# Design review: a minibinder for a Brevibacterium DUF6194 protein

The surface that the binder covers on this DUF6194 domain-containing protein from Brevibacterium is made largely of loops, with contributions from strands and helices. It mixes aromatic rings and prolines with polar and charged side chains.

Target sequence: MHEIIDRFHTLDGLLHIAPEAGGPYPELTWGDHFFYFAPDGEVLANTQPFATIITKDYPDDTASELSAPDRWRLNLHIGRARFSALFGEPGPDVDANADTPGQQSVTDAIHPHPLYRRQGWVAVVNPGSRTEKQVDELLIAAHDDARHRWERAQS

Starting binder, 67 residues: SLVREFIEFLKLAGPEFAAGRARRLKKEMSDDPEIKRILEKYLENPDDDSEDLIRRLEEYVRRRERR

Computed backbone of the complex, before any changes:
Amino acid sequence: MHEIIDRFHTLDGLLHIAPEAGGPYPELTWGDHFFYFAPDGEVLANTQPFATIITKDYPDDTASELSAPDRWRLNLHIGRARFSALFGEPGPDVDANADTPGQQSVTDAIHPHPLYRRQGWVAVVNPGSRTEKQVDELLIAAHDDARHRWERAQS
Amino acid sequence: SLVREFIEFLKLAGPEFAAGRARRLKKEMSDDPEIKRILEKYLENPDDDSEDLIRRLEEYVRRRERR
């Protein structure tokens, strides 16, 4: 995890929000990481992160079994075109209240995001050596797309 | 409150990430017709302007907390 966070900090215009106990953000988000393209240092009201690291199950997002020790999930907004190149059609969303065994909890493998696949999001539980190169390429692509979205909003 | 926590999450994560949590909040507050109407409108098109959703929810919380 530390190496991926360091990689994000090499990217231009990167803003990193890491909610902690005692801070202004909801307790559910403590220990998570949110990455934005925000060269002015401010998250606008309609700005979304282009990547997140989630360190626990959420009430509506349990498919990756993140409440088990030392599990975390990298989520990347790679866009519908790149998503389609990897996976074809996104398929149905994963029901957060139904156990969906196997694929969504496999470590070091790139999968469609369980909830946001139709929006072009992918997920990797505990990225490692098998996905290192592809994760780096997708991370750069997600950042580049976020920069382009920010540039369009400026016009 | 549950609504206040949702507002802070929506500001942090953005509108698309919030839709699943909005469905849960609607279920948990199913006996409040005002909050149901606000969340149902949002869930019809979660890509809509999150500023309007935040404004409506903050107004709702302010009214309830003054009582």

All structures and outcomes here are computed predictions, untested by experiment. Each round makes one or two swaps in the template, the best design so far.

## The binder's loops and second helix

Round 1 swaps binder loop residue Asp48 to Ser, and predicted binding stays about where it was. The starting design has no reliable placement on the target, and Ser48 finds no lasting partner there. The start remains the template.

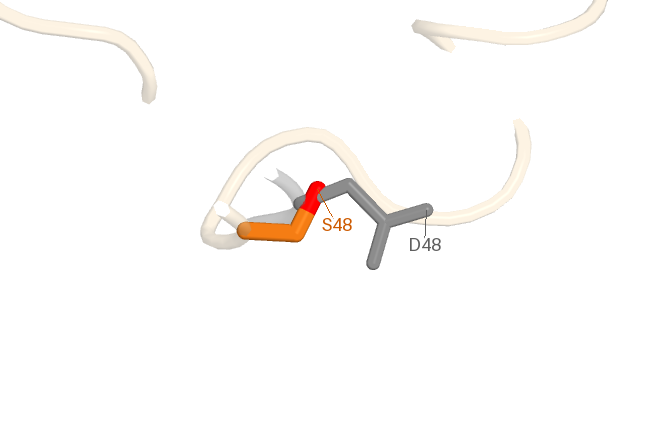
Asp48 to Ser, with no target residue near enough to draw; close-ups show old side chains in gray, new ones in orange and target residues in blue. Only one of the repeated predictions is pictured each time, with dashes for its possible hydrogen bonds; some don't hold up in repeat predictions, and the text doesn't count them.

Round 2 takes binder loop residue Pro15 to Ala, and the prediction, in a word, is worse. Neither version can be placed with confidence, so contacts cannot explain the decline. Pro15 stays.

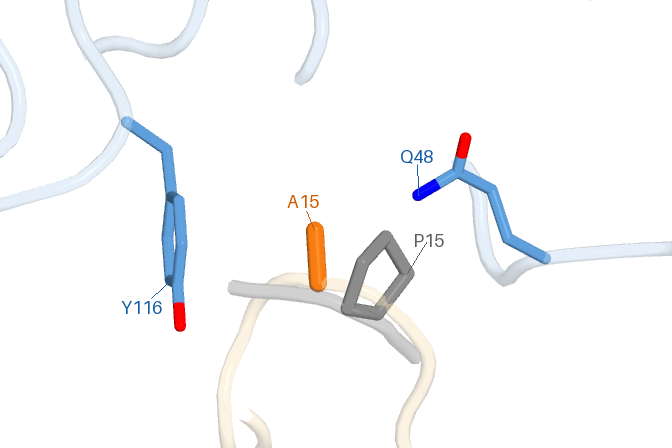
Pro15 to Ala near target Gln48 and Tyr116, with the old binder laid onto the new pose.

With Phe17 to Leu and Ser50 to Glu in round 3, the binder's predicted hold tightens greatly, and a defined pose emerges. Leu17, in the second helix, rests against target Tyr116 and Trp121 and makes a backbone hydrogen bond to Tyr116. Glu50, in a loop, lies against target Asn46 and forms hydrogen bonds with it that involve backbone atoms.

Leucine may fit between the aromatic rings more easily than the bulkier phenylalanine, but neither swap is tested alone. Both enter the template.

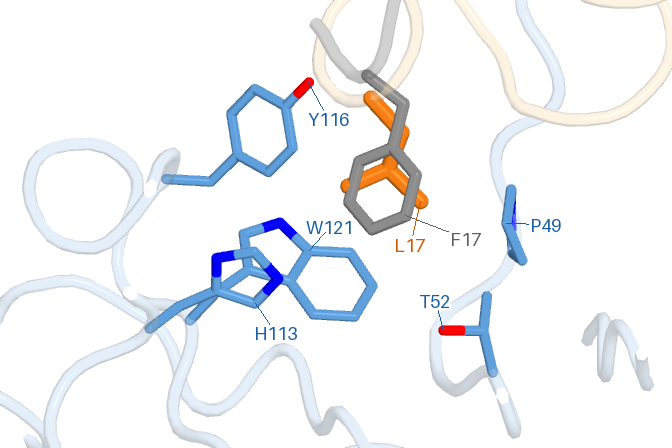
Phe17 to Leu among target Pro49, Thr52, His113, Tyr116 and Trp121.

Round 4 changes binder Asp49 to Ser, which is predicted to reduce affinity sharply. This loop aspartate only grazes target Asn46, and serine makes no persistent contact. The larger losses lie elsewhere: binder Glu50 loses its packing on Asn46 and its hydrogen bond to that residue's backbone, while binder Glu16 loses its backbone hydrogen bond to target Gln48. Position 49 may therefore act through the shape of the loop. The swap is dropped.

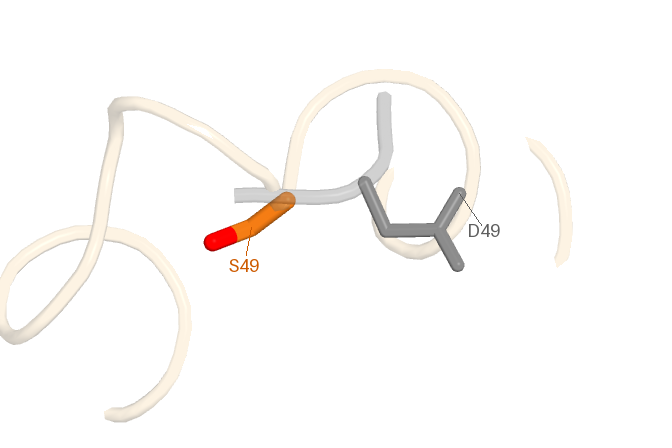
Asp49 to Ser, with the old binder laid onto the new pose and no target residue near enough to draw.

Round 5 assesses Arg21 to Lys in the binder's second helix, and modelled binding is on par with the template's. Lysine keeps the salt bridge and backbone hydrogen bond to target Asp60, while leaning on Tyr58 in place of Leu28. Binder Pro15 also slips off target Gln48. Either positive side chain seems to satisfy Asp60, and the template keeps Arg21.

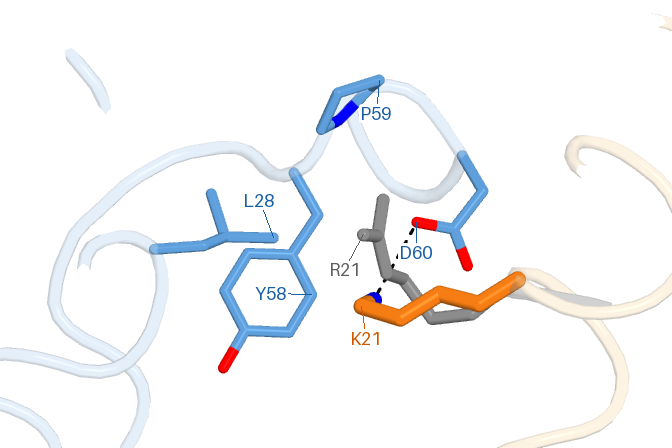
Arg21 to Lys beside target Leu28, Tyr58, Pro59 and Asp60.

When it comes to round 6, Glu5 to Tyr with Arg21 to Lys, predicted binding gets much worse. In the template, Glu5 of the first helix brushes target Pro26 and Arg21 pairs with target Asp60; the variant has no dependable pose. Since Lys21 alone is neutral, suspicion falls on Tyr5 or the combination, though so faint a contact does not explain why. Neither swap is kept.

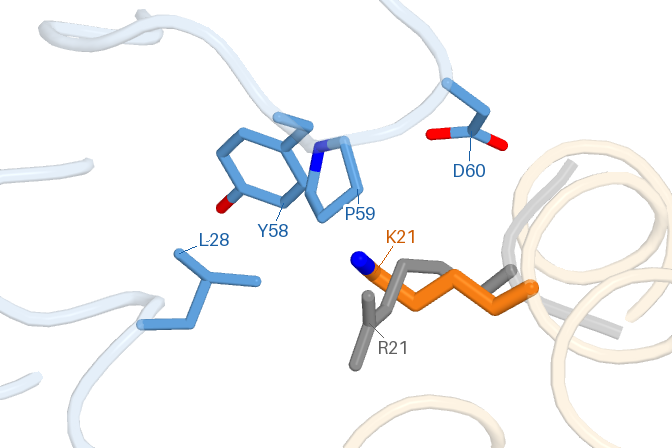
Arg21 to Lys, one of this round's swaps, with target Leu28, Tyr58, Pro59 and Asp60.

## Around target Gln48 and Trp121

Round 7 turns binder Glu16 to Gln, and the one-word forecast is better. Both residues, at the start of the second helix, hydrogen-bond to target Gln48 and Trp121, add a backbone hydrogen bond to Gln48, and sit against Gln48 and Gln119. The unchanged contacts leave the gain unexplained, although a neutral amide may be easier to bury than a carboxylate. Gln16 joins the template.

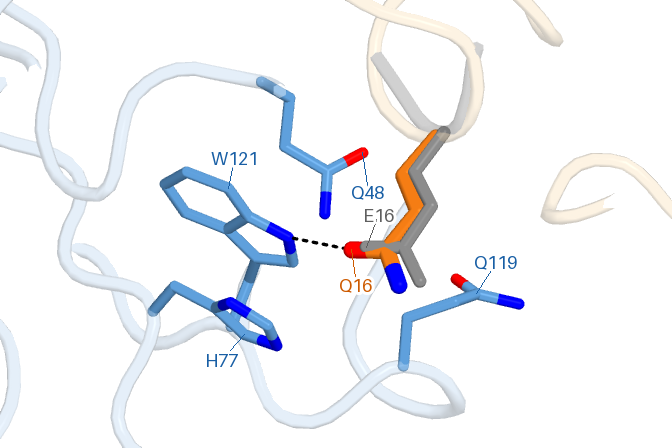
Glu16 to Gln among target Gln48, His77, Gln119 and Trp121.

With Gln16 to Ala and Asp52 to Glu in round 8, the binder's modelled hold loosens greatly. Alanine only skims target Gln48 and Tyr116, giving up glutamine's hydrogen bonds and close packing. Binder loop position 52 has no stable contact in either form. The shortened side chain at 16 is the likelier cause, though it is not isolated, and both swaps are discarded.

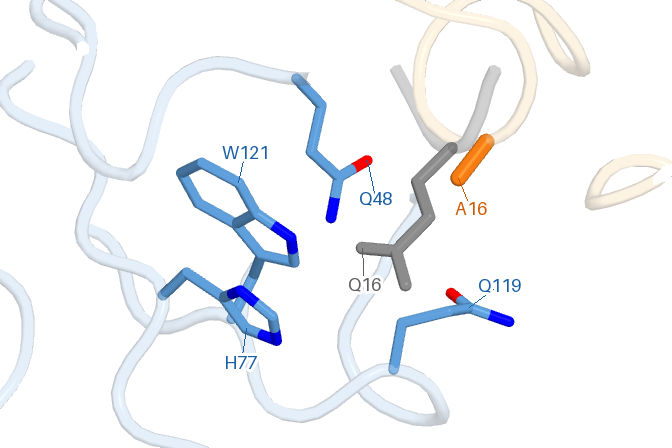
Gln16 to Ala among target Gln48, His77, Gln119 and Trp121.

## The binder's first helix and flanking contacts

Round 9 pairs Phe9 to Met with Asp48 to Asn, a change expected to reduce affinity severely. In the template, Phe9 of the first helix lies against target Thr29 and Tyr58, and loop residue Asp48 just reaches target Asn46. The variant cannot be placed reliably. A flexible methionine may be a poor substitute for a flat ring, but Asn48 could contribute. The template stands.

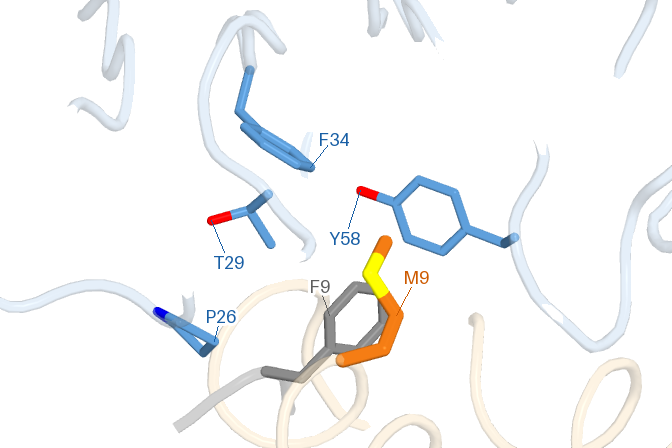
Phe9 to Met near target Pro26, Thr29, Phe34 and Tyr58.

Round 10 examines binder Phe9 to Tyr, whose computed binding is level with the template's. The ring still meets target Thr29 and Tyr58, and the added hydroxyl gains no partner. This fits the idea that the ring is what counts here. Phe9 stays.

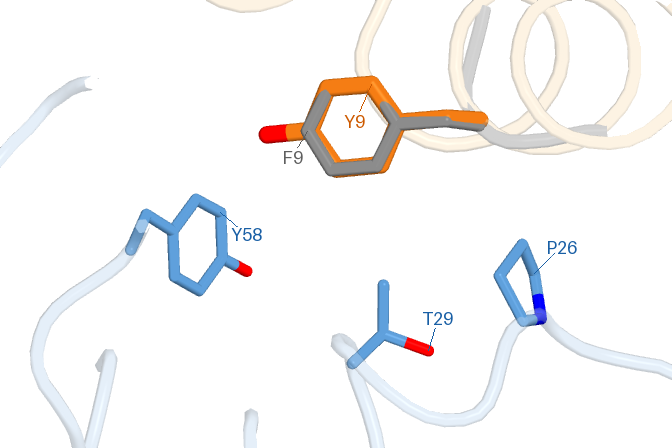
Phe9 to Tyr near target Pro26, Thr29 and Tyr58.

As for round 11, Glu8 to Lys with Asp49 to Pro, predicted binding gets better. Lys8 in the first helix rests on target Pro26 as glutamate does, while Pro49 gives up the loop aspartate's glancing contact with target Asn46.

The interface shifts elsewhere. Binder Ala13 gains a backbone hydrogen bond to target Gln48, binder Pro15 settles against Asn46, and binder Asp47 forms a salt bridge with target Arg80. In exchange, binder Gln16 loses its side-chain hydrogen bond to Gln48, and binder Glu50 its hydrogen bonds to Asn46. Proline may stiffen the loop usefully where serine cannot, but the credit cannot be divided. Both swaps enter the template.

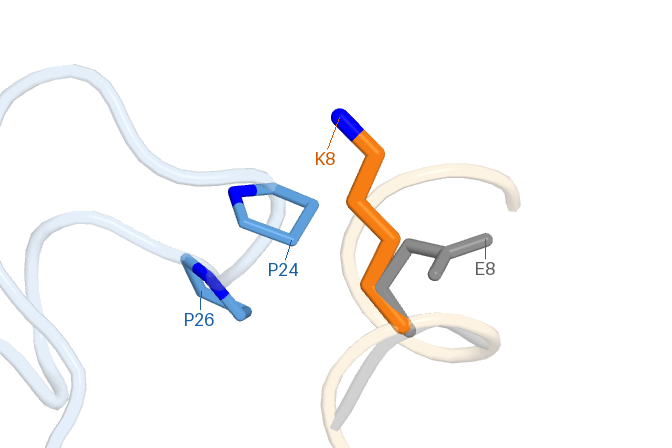
Glu8 to Lys beside target Pro24 and Pro26.

Round 12 combines Gln16 to Tyr with Asp47 to Glu, and the prediction, in brief, is much worse. Tyr16 keeps the backbone hydrogen bond to target Gln48 and the packing on Gln48 and Gln119, but loses the hydrogen bond to Trp121. In the binder's loop, Glu47 preserves the bridge to target Arg80 and also touches and hydrogen-bonds to Gln119.

Binder Pro15 and Leu17 gain contact with target Gln48 and Pro49 respectively, while binder Ala13 loses its bond to Gln48. The new contacts apparently cannot replace the lost hydrogen bonds, though neither swap is isolated. Both are dropped.

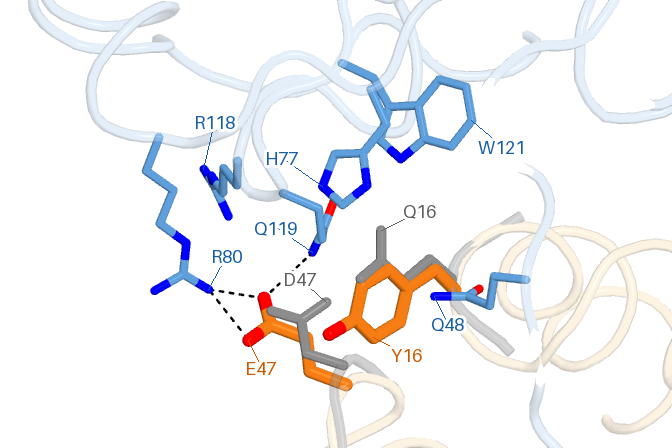
Gln16 to Tyr and Asp47 to Glu with target Gln48, Arg80, Gln119 and Trp121.

With Leu12 to Arg and Arg21 to Met in round 13, the binder's expected hold loosens drastically, leaving no trustworthy pose. In the template, Leu12 of the first helix nestles among target Ile17, Pro19, Tyr25, Thr29 and Phe34, with a backbone hydrogen bond to Tyr36. Arginine would bring charge into this largely hydrophobic pocket, and Met21 cannot form a salt bridge with target Asp60. Either could account for the loss, and neither is kept.

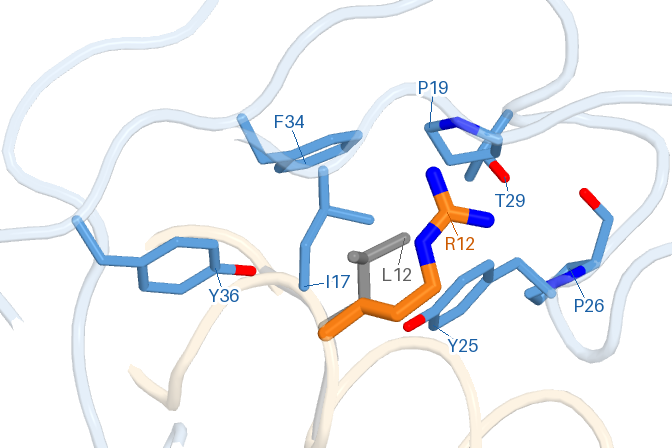
Leu12 to Arg, laid onto the earlier design's pose, among target Ile17, Pro19, Tyr25, Thr29, Phe34 and Tyr36.

## Around target Tyr58, Pro59 and Arg80

Round 14 joins Phe9 to Tyr with Arg24 to Tyr, a change predicted to be neutral for affinity. Binder Tyr9 keeps its contacts with target Thr29 and Tyr58. Tyr24, in the second helix, lies on target Pro59 just as arginine does, suggesting that this contact needs no charge. The template is unchanged.

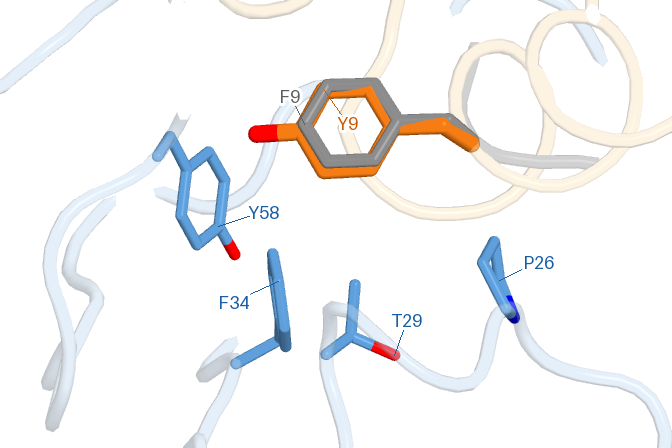
Phe9 to Tyr, one of this round's swaps, near target Pro26, Thr29, Phe34 and Tyr58.

Round 15 assesses Arg24 to Tyr with Asp47 to Gly, and modelled binding roughly matches the template's. Tyr24 again covers target Pro59, while Gly47 forfeits the salt bridge to target Arg80. At target Gln48, binder Pro15 gains packing and binder Ala13 loses its backbone hydrogen bond. The bridge appears dispensable, perhaps because water competes for both charges. Neither swap is adopted.

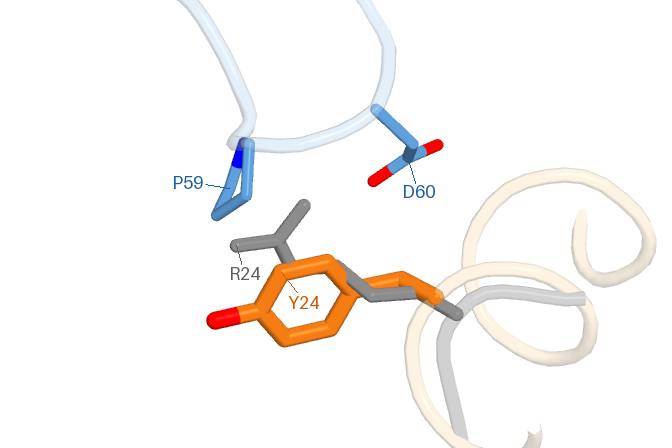
Arg24 to Tyr beside target Pro59 and Asp60.

Round 16 tries binder Phe9 to Tyr alone on the current template, and predicted binding stays about where it was. Either ring sits against target Thr29 and Tyr58, with no evident benefit from the hydroxyl. Phe9 is retained.

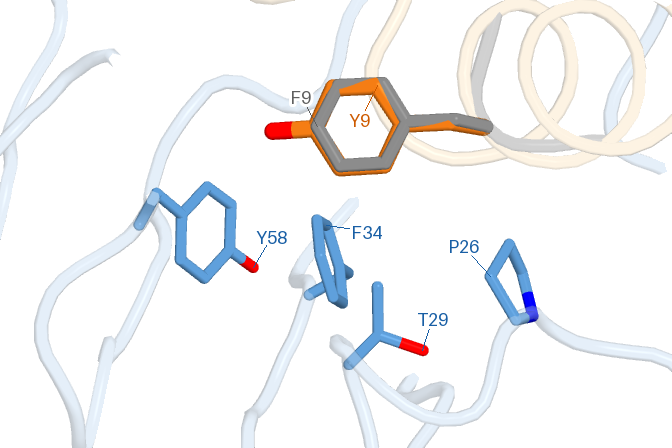
Phe9 to Tyr with target Pro26, Thr29, Phe34 and Tyr58.

## The whole interface

The best design is the template from round 11, carrying Glu8 to Lys, Glu16 to Gln, Phe17 to Leu, Asp49 to Pro and Ser50 to Glu. Its interface is confidently modelled, and its predicted binding is far better than the start's.

Final sequence: SLVREFIKFLKLAGPQLAAGRARRLKKEMSDDPEIKRILEKYLENPDDPEEDLIRRLEEYVRRRERR

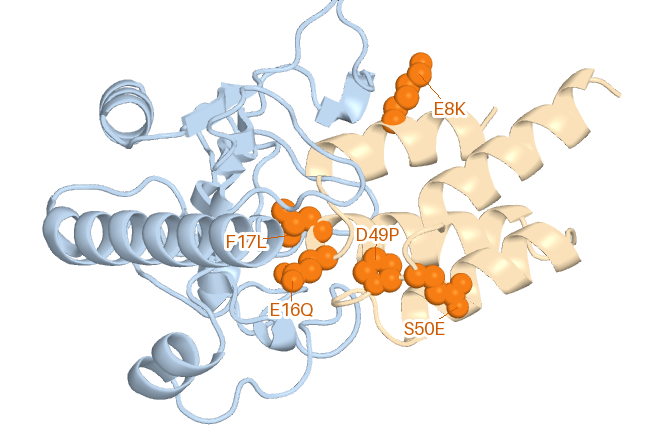
The final complex, with the target in pale blue, the binder in pale orange and side chains that differ from the start as orange spheres.

The predictions favor a binder with leucine at 12 for the pocket around target Phe34, leucine at 17 against target Tyr116 and Trp121, and phenylalanine or tyrosine at 9 against target Thr29 and Tyr58. Alongside these packing residues, they favor glutamine at 16, hydrogen-bonded to target Gln48 and Trp121, and a positive side chain at 21 facing target Asp60. Binder Lys8 and Pro49 are favored as a pair, as are Leu17 and Glu50, and Pro15 is worth keeping. Binder positions 24 and 47 look more tolerant.

The clearest swap to avoid is serine at binder position 49. On the less direct evidence of paired swaps, the predictions also disfavor tyrosine at 5, methionine at 9 or 21, arginine at 12, and alanine or tyrosine at 16.